# Recognizing a charged helical surface on a putative helicase

A surface crowded with charged side chains is well solvated, and an antibody that covers it must compensate for the water it displaces. The site considered here, on a putative helicase from Micrococcaceae, poses this problem: its helices and loops are rich in carboxylates, interspersed with arginine and a few nonpolar residues.

The target sequence, possibly a single domain: MMVRNALFRRVELFADERDRILGELDEVSGWDADAWADAMDDYFDAYDDIYTDAEARSPKLVQIDDNVREHPGIWKVQQTFADPEDNFDWGIRAEVDLAASDDAGYPVLKILSVGEF

The starting antibody Fv: VH: DVQLQESGPSLVKPSQTLSLTCSVTGDSKKIRRLSWIRKFPGNRLEYMGFVTKVDETDYNPSLKSRISITRDTSKNQYYLDLNSVTTEDTATYYCANRSYKYWGQGTLVTVSA VL: DIVLTQSPATLSVTPGNSVSLSCRASQSVGNRLHWYQQKSHESPRLLIKYASELVSGIPSRFSGSGSGTDFTLSINSVETEDFGMYFCQQRTGYPYTFGGGTKLEIK

Backbone model:
Amino acid sequence: MMVRNALFRRVELFADERDRILGELDEVSGWDADAWADAMDDYFDAYDDIYTDAEARSPKLVQIDDNVREHPGIWKVQQTFADPEDNFDWGIRAEVDLAASDDAGYPVLKILSVGEF
Amino acid sequence: DVQLQESGPSLVKPSQTLSLTCSVTGDSKKIRRLSWIRKFPGNRLEYMGFVTKVDETDYNPSLKSRISITRDTSKNQYYLDLNSVTTEDTATYYCANRSYKYWGQGTLVTVSA
Amino acid sequence: DIVLTQSPATLSVTPGNSVSLSCRASQSVGNRLHWYQQKSHESPRLLIKYASELVSGIPSRFSGSGSGTDFTLSINSVETEDFGMYFCQQRTGYPYTFGGGTKLEIK
Repeated sequence: MMVRNALFRRVELFADERDRILGELDEVSGWDADAWADAMDDYFDAYDDIYTDAEARSPKLVQIDDNVREHPGIWKVQQTFADPEDNFDWGIRAEVDLAASDDAGYPVLKILSVGEF
Repeated sequence: DVQLQESGPSLVKPSQTLSLTCSVTGDSKKIRRLSWIRKFPGNRLEYMGFVTKVDETDYNPSLKSRISITRDTSKNQYYLDLNSVTTEDTATYYCANRSYKYWGQGTLVTVSA
Repeated sequence: DIVLTQSPATLSVTPGNSVSLSCRASQSVGNRLHWYQQKSHESPRLLIKYASELVSGIPSRFSGSGSGTDFTLSINSVETEDFGMYFCQQRTGYPYTFGGGTKLEIK
């Protein structure tokens, strides 16, 4: 629930081209406003739109790898974008720092990539 | 395929407001964020600002007290207003998309008494 | 603001020869440096994005190199249609800024 909301908030900001707000959220992990703007340039060269409706919010478009035996203290998460061609070939890959998230009371994300899979 | 076209007055008097329109024809969905850029005599290019599809704006700090960029979705048009112009605002004005791949042809605006 | 300094200001060349144009940034811009051509009475035309990526439809005689603060646009075997202004632009920090340009003219 909380991880899905945190990921989808970034989809909403991406759809509105709010690269400066996204940068404020993620610059600690190296995803500043310029990195987000670069991803937007590439995505919107490939697709005319990114959807944020109920279908775009579907749990089917979120993958959570919670195998803490392989990656202690970390969930590996992915949010797939709903594009107009139904290719589902773009998204956000991130890690959730479980200890930091417990301390903060909300998901602490480290963005690994935003782009084509 | 998308086309951008700037339009507006070619002559504006000092202290007036310069008002320009960027019209989008063709595949208008390709234009989501629209930027204004100007080229001064002597070939210096200056980013002026942009507006997004949700009316969020960014303005060059050198202009932020004088500039307004707006849009009308129903007309596929974007507008530039620059207040209190001086002869130093004489330039060719362009609109361009987010990636600077699509540009209008430019419109020369002279600020003169 | 990030200042981009282009040199030389003017470059005279005989068609068929090769040239290199320089762009130096006042601080690192990573690879977020783009090159434009502008001929008389035309709008700027994007040639190279991200320092070295040739834009689709641009002749292969154009190439770009560099990272950080020092960038080069190279034109192998200049053709008569290549004469005009060349600008670099950084997109790493707002406001985005352009270099002062290099004029490529016939010798």

Antibody residues carry the prefix H: (heavy) or L: (light), target residues have none, and numbering is sequential along each chain. Every structure, and every gain or loss described, is a computational estimate rather than a measurement. Each trial modifies the parent, meaning the best design so far. The first parent has no reliably predicted position on the target.

## Trial 1: L:K49R

Predicted affinity is lower with arginine in place of this framework lysine. Neither version can be placed with confidence, so contacts offer no explanation, and the lysine stays.

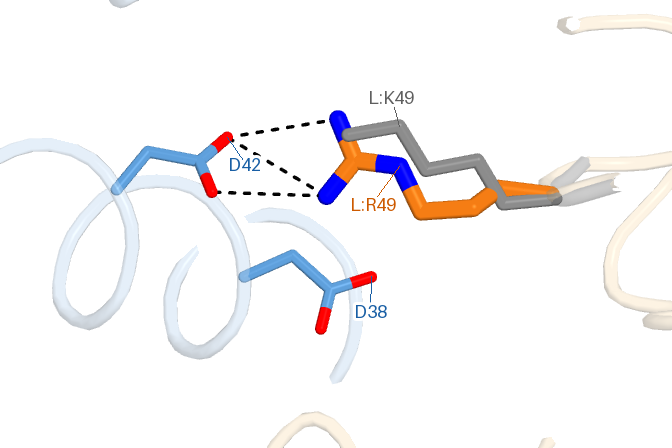
L:K49R near target Asp38 and Asp42, with the old binder overlaid on the new pose, the old side chain gray, the new one orange and target residues blue. In every panel, a dashed line is a polar contact in that particular model; the discussion ignores those that don't recur across predictions.

## Trial 2: H:E56D

This swap in CDR-H2 is predicted to boost binding. The antibody now takes a defined position, in which H:Asp56 rests against Arg18 and forms a salt bridge with it. Aspartate keeps the charge of glutamate but is a methylene shorter, so the benefit probably lies in reach or reduced flexibility. The variant becomes the parent.

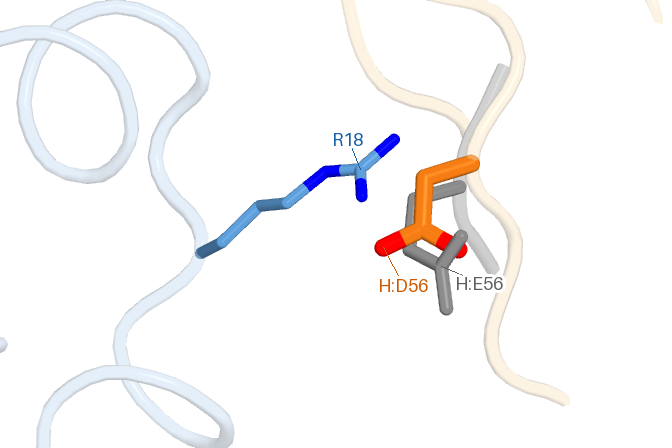
H:E56D beside target Arg18.

## Trial 3: H:V54Y and H:D56Q

Together these CDR-H2 swaps have a strongly negative predicted effect. In the parent, H:Val54 lies against Asp16 while H:Asp56 pairs with Arg18; the variant has no dependable placement. Tyrosine may crowd the site and glutamine lacks the charge, but their contributions cannot be separated.

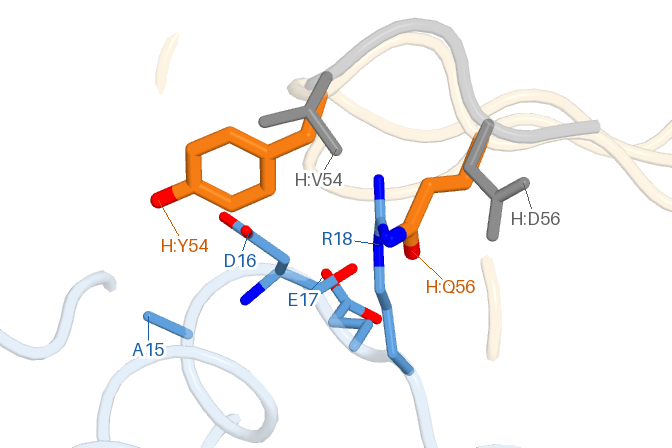
H:V54Y and H:D56Q overlaid on the parent's pose, near target Asp16, Glu17 and Arg18.

## Trial 4: H:D56N and L:R91K

By the model, this variant is far less likely to bind, and its position is uncertain. Asparagine resembles aspartate in shape but cannot form the salt bridge to Arg18. L:Arg91, in CDR-L3, only grazes Asp34 and Asp41, making the heavy-chain swap the likelier cause, though neither is tested alone.

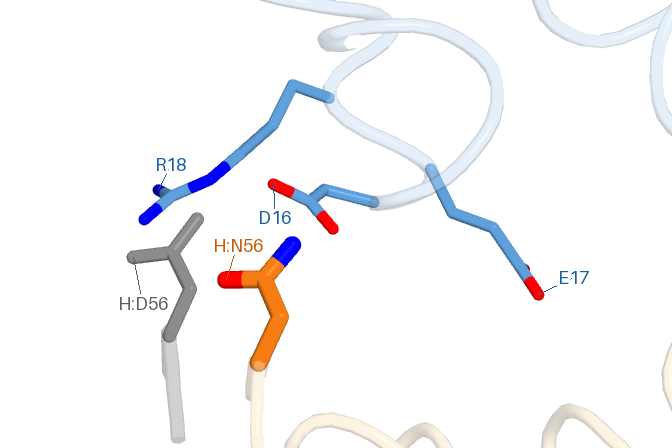
H:D56N with target Asp16, Glu17 and Arg18.

## Trial 5: H:R32P and H:D58Y

Predicted affinity is much lower for this pair, with no clear binding mode. The parent's H:Arg32, in CDR-H1, forms salt bridges with Glu17 and Asp49, hydrogen-bonds to the backbone of Ala15 and Asp48, and leans on Phe44. H:Asp58, in CDR-H2, pairs with Arg20. Each swap removes a complementary charge, and proline may also distort its loop.

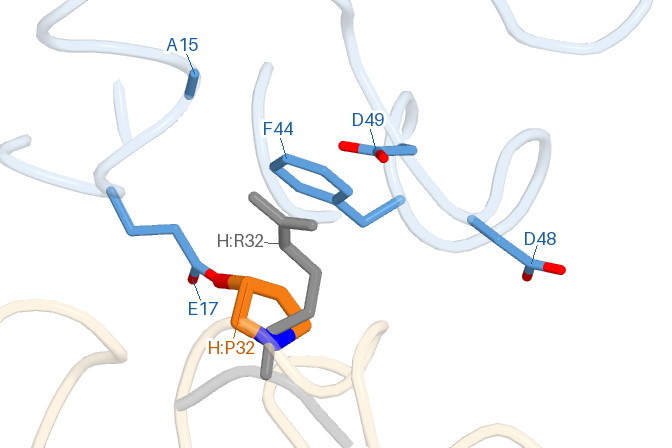
H:R32P among target Ala15, Glu17, Phe44, Asp48 and Asp49.

## Trial 6: H:R98S and L:Y50V

These swaps are predicted to diminish binding sharply. From CDR-H3, H:Arg98 bridges Glu17 and Asp41, hydrogen-bonds to the Ala37 backbone and contacts Met40. From CDR-L2, L:Tyr50 hydrogen-bonds to Asp38 and Asp41. Serine and valine probably lack the reach and chemistry for these roles, and either could account for the variant's unsettled position.

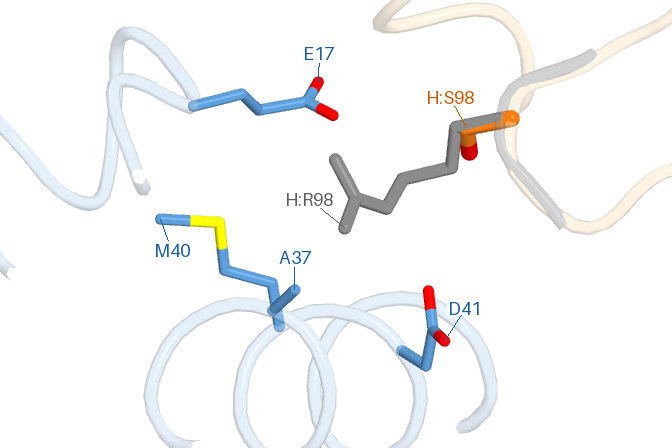
H:R98S overlaid on the parent's pose, with target Glu17, Ala37, Met40 and Asp41.

## Trial 7: H:R32K

The predicted effect of lysine here is strongly negative. Although the charge is conserved, the complex is no longer well defined. Arginine's flat guanidinium donates hydrogen bonds in several directions, and lysine's ammonium presumably cannot serve Glu17, Asp49 and the nearby backbone at once.

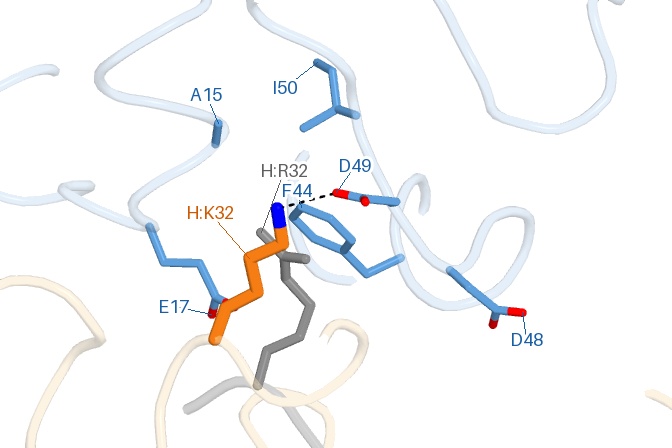
H:R32K among target Ala15, Glu17, Phe44, Asp48 and Asp49.

## Trial 8: L:G93S

Serine at this CDR-L3 position makes the antibody much less likely to bind, by the model. L:Gly93 only brushes Asp34, and the variant cannot be placed reliably, so contacts explain little. The loop may need a backbone conformation that favors glycine, or may lack room for a side chain.

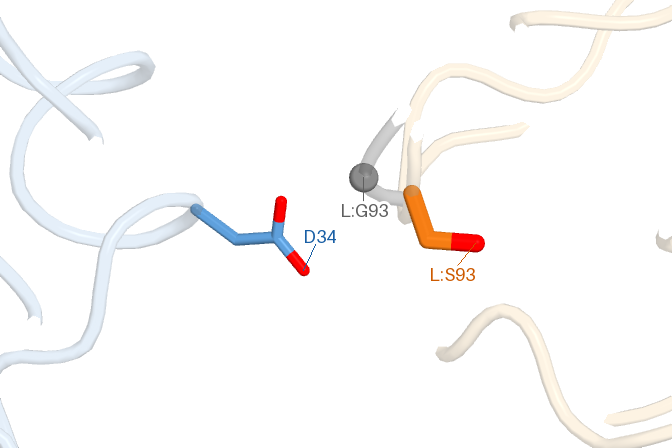
L:G93S overlaid on the parent's pose, beside target Asp34.

## Trial 9: H:V54I

With isoleucine in this CDR-H2 position, predicted affinity is higher. H:Ile54 keeps valine's contact with Asp16 and also reaches Arg18, suggesting that the extra carbon improves the fit while preserving the branched shape.

Elsewhere, H:Ser99 now touches Asp41 and hydrogen-bonds to Asp45. The salt bridges from H:Arg33 to Asp19 and from L:Lys49 to Asp45 disappear, as does the hydrogen bond from H:Arg98 to the Ala37 backbone. The new parent carries H:E56D and H:V54I.

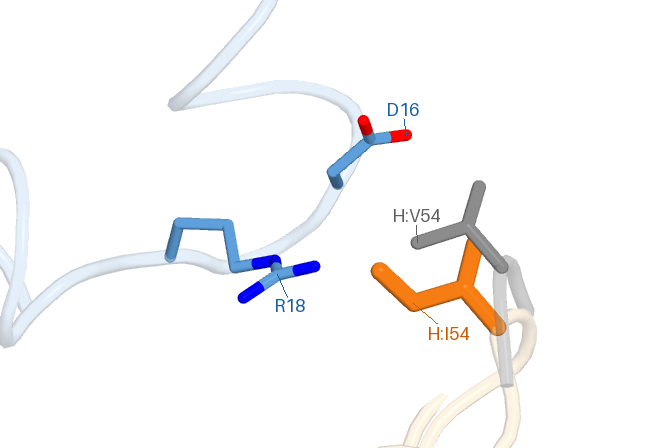
H:V54I with target Asp16 and Arg18.

## Trial 10: L:K49R

On this parent, the framework swap has a negative predicted effect. Lysine and arginine both pair with Asp42, so the contact changes lie elsewhere. H:Arg33 gains a salt bridge to Asp19, L:Arg32 another to Asp34, and L:Tyr50 a hydrogen bond to Asp41, while H:Ser99 loses Asp41 and Asp45. Added polar contacts need not improve an interface as a whole, and the parent is kept.

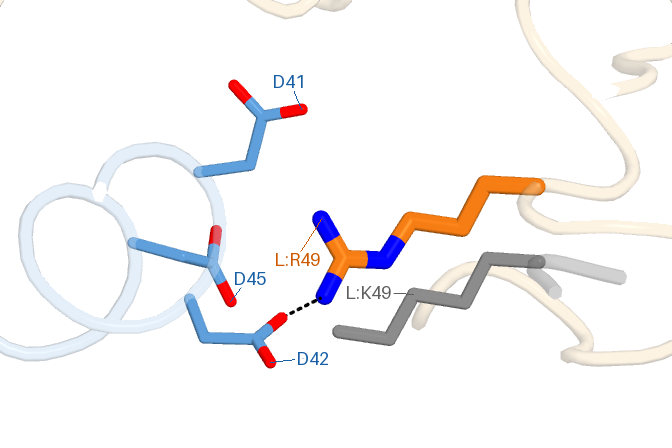
L:K49R near target Asp41, Asp42 and Asp45.

## Trial 11: H:D58E

Lengthening this acidic side chain is predicted to diminish binding greatly. H:Asp58 sits against Arg20 in a salt bridge, whereas the glutamate variant finds no convincing position. With charge unchanged, the spacing of the ion pair is the probable issue.

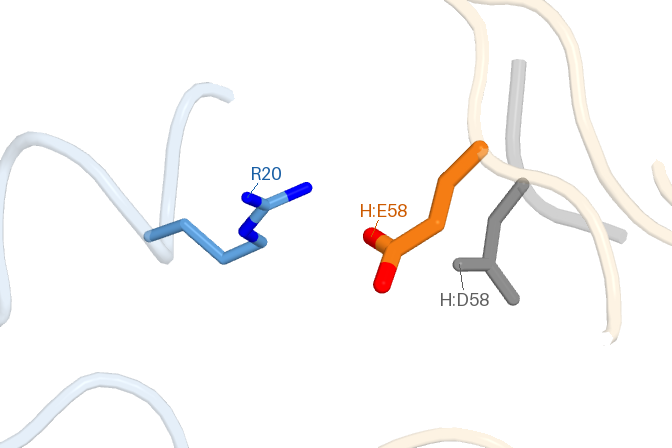
H:D58E beside target Arg20.

## Trial 12: H:R33N

Predicted affinity is far lower after this CDR-H1 swap, and the binding mode is unresolved. The parent's H:Arg33 makes only glancing contact with Glu17 and Asp19, too little to explain the loss. Its charge may attract these carboxylates even without close pairing.

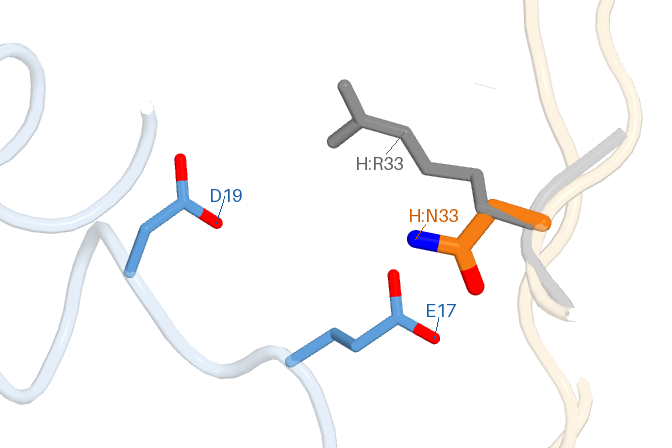
H:R33N overlaid on the parent's pose, near target Glu17 and Asp19.

## Trial 13: H:D58N

The model rates the amide variant far less likely to bind and gives it no secure placement. Asparagine retains the length of H:Asp58 but gives up the charge that pairs with Arg20. Taken with the glutamate result, this suggests that both length and charge matter.

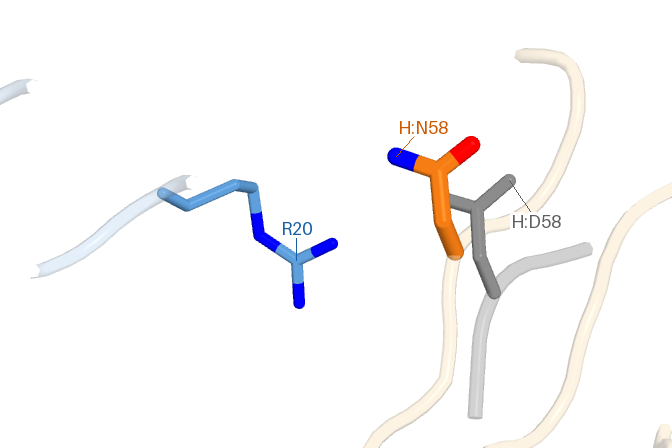
H:D58N beside target Arg20.

## Trial 14: L:Y50E

Glutamate in this CDR-L2 position has a large negative predicted effect. In the parent, L:Tyr50 lies against Asp38 and hydrogen-bonds to its backbone. The variant has no well-defined pose, plausibly because it trades the ring for a carboxylate close to Asp38, Asp41 and Asp42.

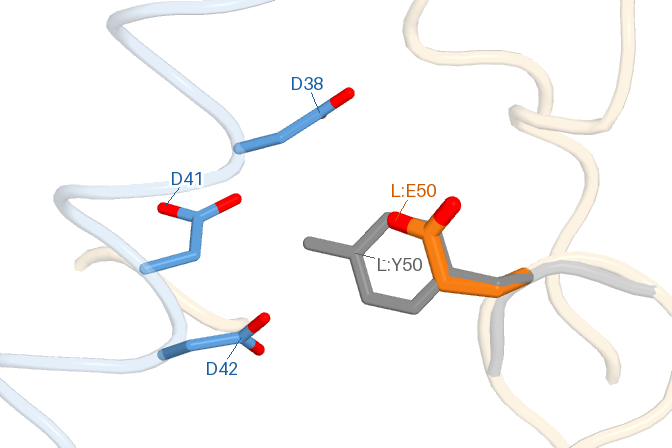
L:Y50E overlaid on the parent's pose, with target Asp38, Asp41 and Asp42.

## Trial 15: H:R32Y

Tyrosine here is predicted to diminish binding severely, leaving the antibody's position in doubt. A ring might still meet Phe44, but it cannot reproduce the salt bridges to Glu17 and Asp49. Alongside the lysine result, this points to a need for guanidinium itself.

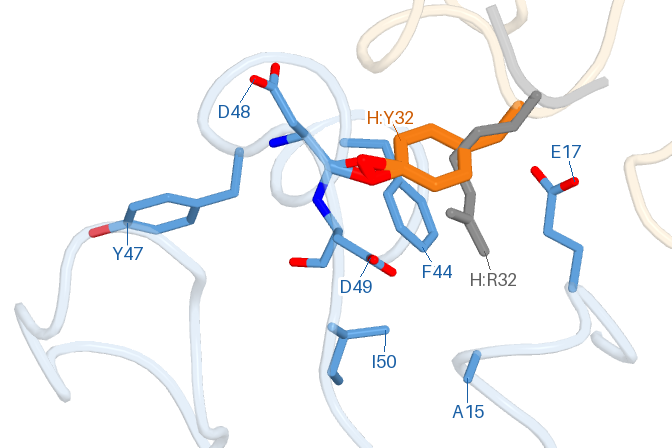
H:R32Y among target Glu17, Phe44, Tyr47, Asp48 and Asp49.

## Trial 16: H:I54M

With methionine, predicted affinity is much lower. H:Ile54 fits against Asp16 and Arg18, while its longer, more flexible replacement yields no trustworthy arrangement. The position appears to prefer a compact side chain branched near the backbone, which is also consistent with the paired trial that included tyrosine.

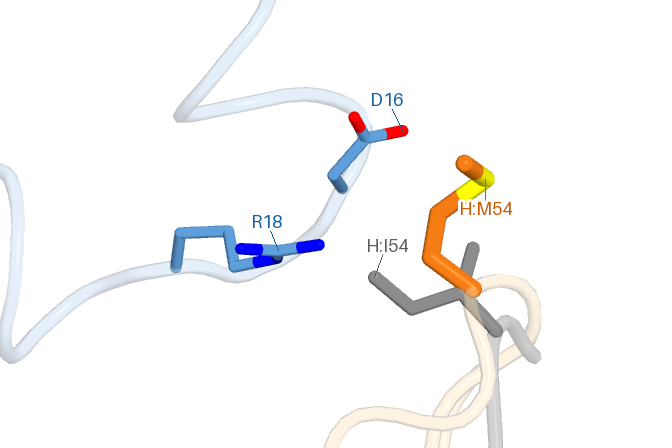
H:I54M with target Asp16 and Arg18.

## Trial 17: L:Y50K

By the model, lysine makes binding far less likely. A positive charge might seem suited to the surrounding aspartates, yet no reliable complex emerges. Since both charged replacements fare poorly, the contact of tyrosine's ring and hydroxyl with Asp38 probably matters more than charge.

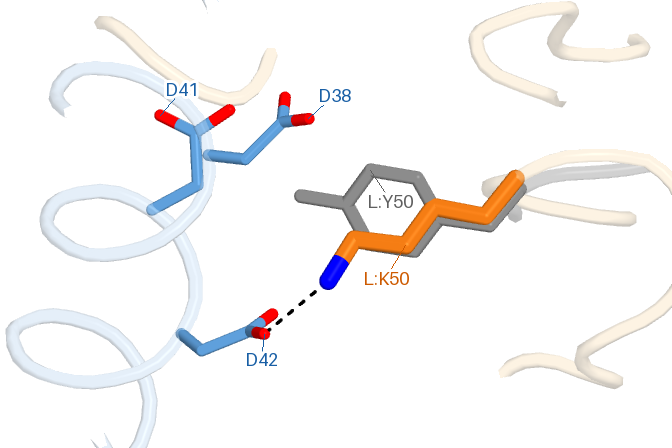
L:Y50K near target Asp38, Asp41 and Asp42.

## Trial 18: L:K49R and L:P95Q

This combination is predicted to boost binding greatly, and both swaps are kept. L:Arg49 preserves the salt bridge to Asp42, and neither L:Pro95 nor L:Gln95, in CDR-L3, makes lasting contact with the target. H:Arg33, however, gains salt bridges to Glu17 and Asp19 and a hydrogen bond to the Glu17 backbone. H:Arg32 loses its bond to the Asp48 backbone, and H:Ser99 releases Asp41 and Asp45.

Because L:K49R alone lowers predicted affinity on the same parent, L:P95Q makes the difference, whether independently or in concert with it. Removing proline may let CDR-L3 relax and shift the neighboring heavy-chain loops.

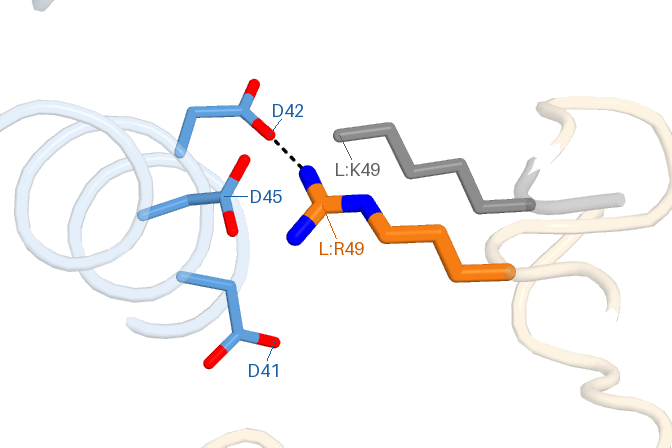
L:K49R with target Asp41, Asp42 and Asp45.

## The design with H:V54I, H:E56D, L:K49R and L:P95Q

The best design overall: VH: DVQLQESGPSLVKPSQTLSLTCSVTGDSKKIRRLSWIRKFPGNRLEYMGFVTKIDDTDYNPSLKSRISITRDTSKNQYYLDLNSVTTEDTATYYCANRSYKYWGQGTLVTVSA VL: DIVLTQSPATLSVTPGNSVSLSCRASQSVGNRLHWYQQKSHESPRLLIRYASELVSGIPSRFSGSGSGTDFTLSINSVETEDFGMYFCQQRTGYQYTFGGGTKLEIK

Its predicted affinity is far higher than that of the starting antibody, and its interface is modelled with confidence.

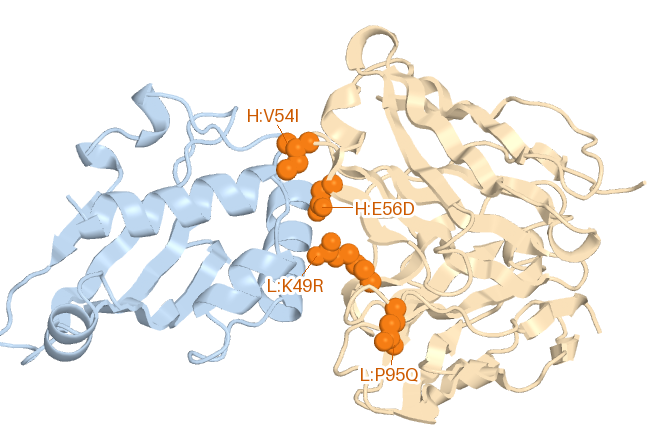
The whole complex, with the target pale blue, the antibody pale orange and the side chains from H:V54I, H:E56D, L:K49R and L:P95Q as orange spheres.

## What this target wants from a binder

The predictions favor complementary charges on side chains of particular shapes. H:Arg32, H:Arg33 and H:Arg98 converge on Glu17 and extend to Asp49, Asp19 and Asp41, respectively. Single swaps support arginine at the first two positions, while H:Arg98 is tested only in a pair. Around them, H:Lys30, H:Lys101, L:Arg32 and L:Arg49 meet further target aspartates.

The target's arginines are best matched by short acids: H:Asp56 for Arg18 and H:Asp58 for Arg20. The model also favors branched H:Ile54 against Asp16, aromatic L:Tyr50 bonding to Asp38 and Asp41, and minimal L:Gly93, whose backbone bonds to Asp34. L:Tyr94 contacts Asp19 and Arg20, and L:Gln95 appears to help indirectly, at least alongside L:Arg49.

The predictions argue against replacing the CDR-H1 arginines, lengthening or neutralizing the CDR-H2 aspartates, putting methionine in place of H:Ile54, substituting a charge for L:Tyr50, or enlarging L:Gly93. On this surface, even a swap that conserves charge can carry a large predicted cost.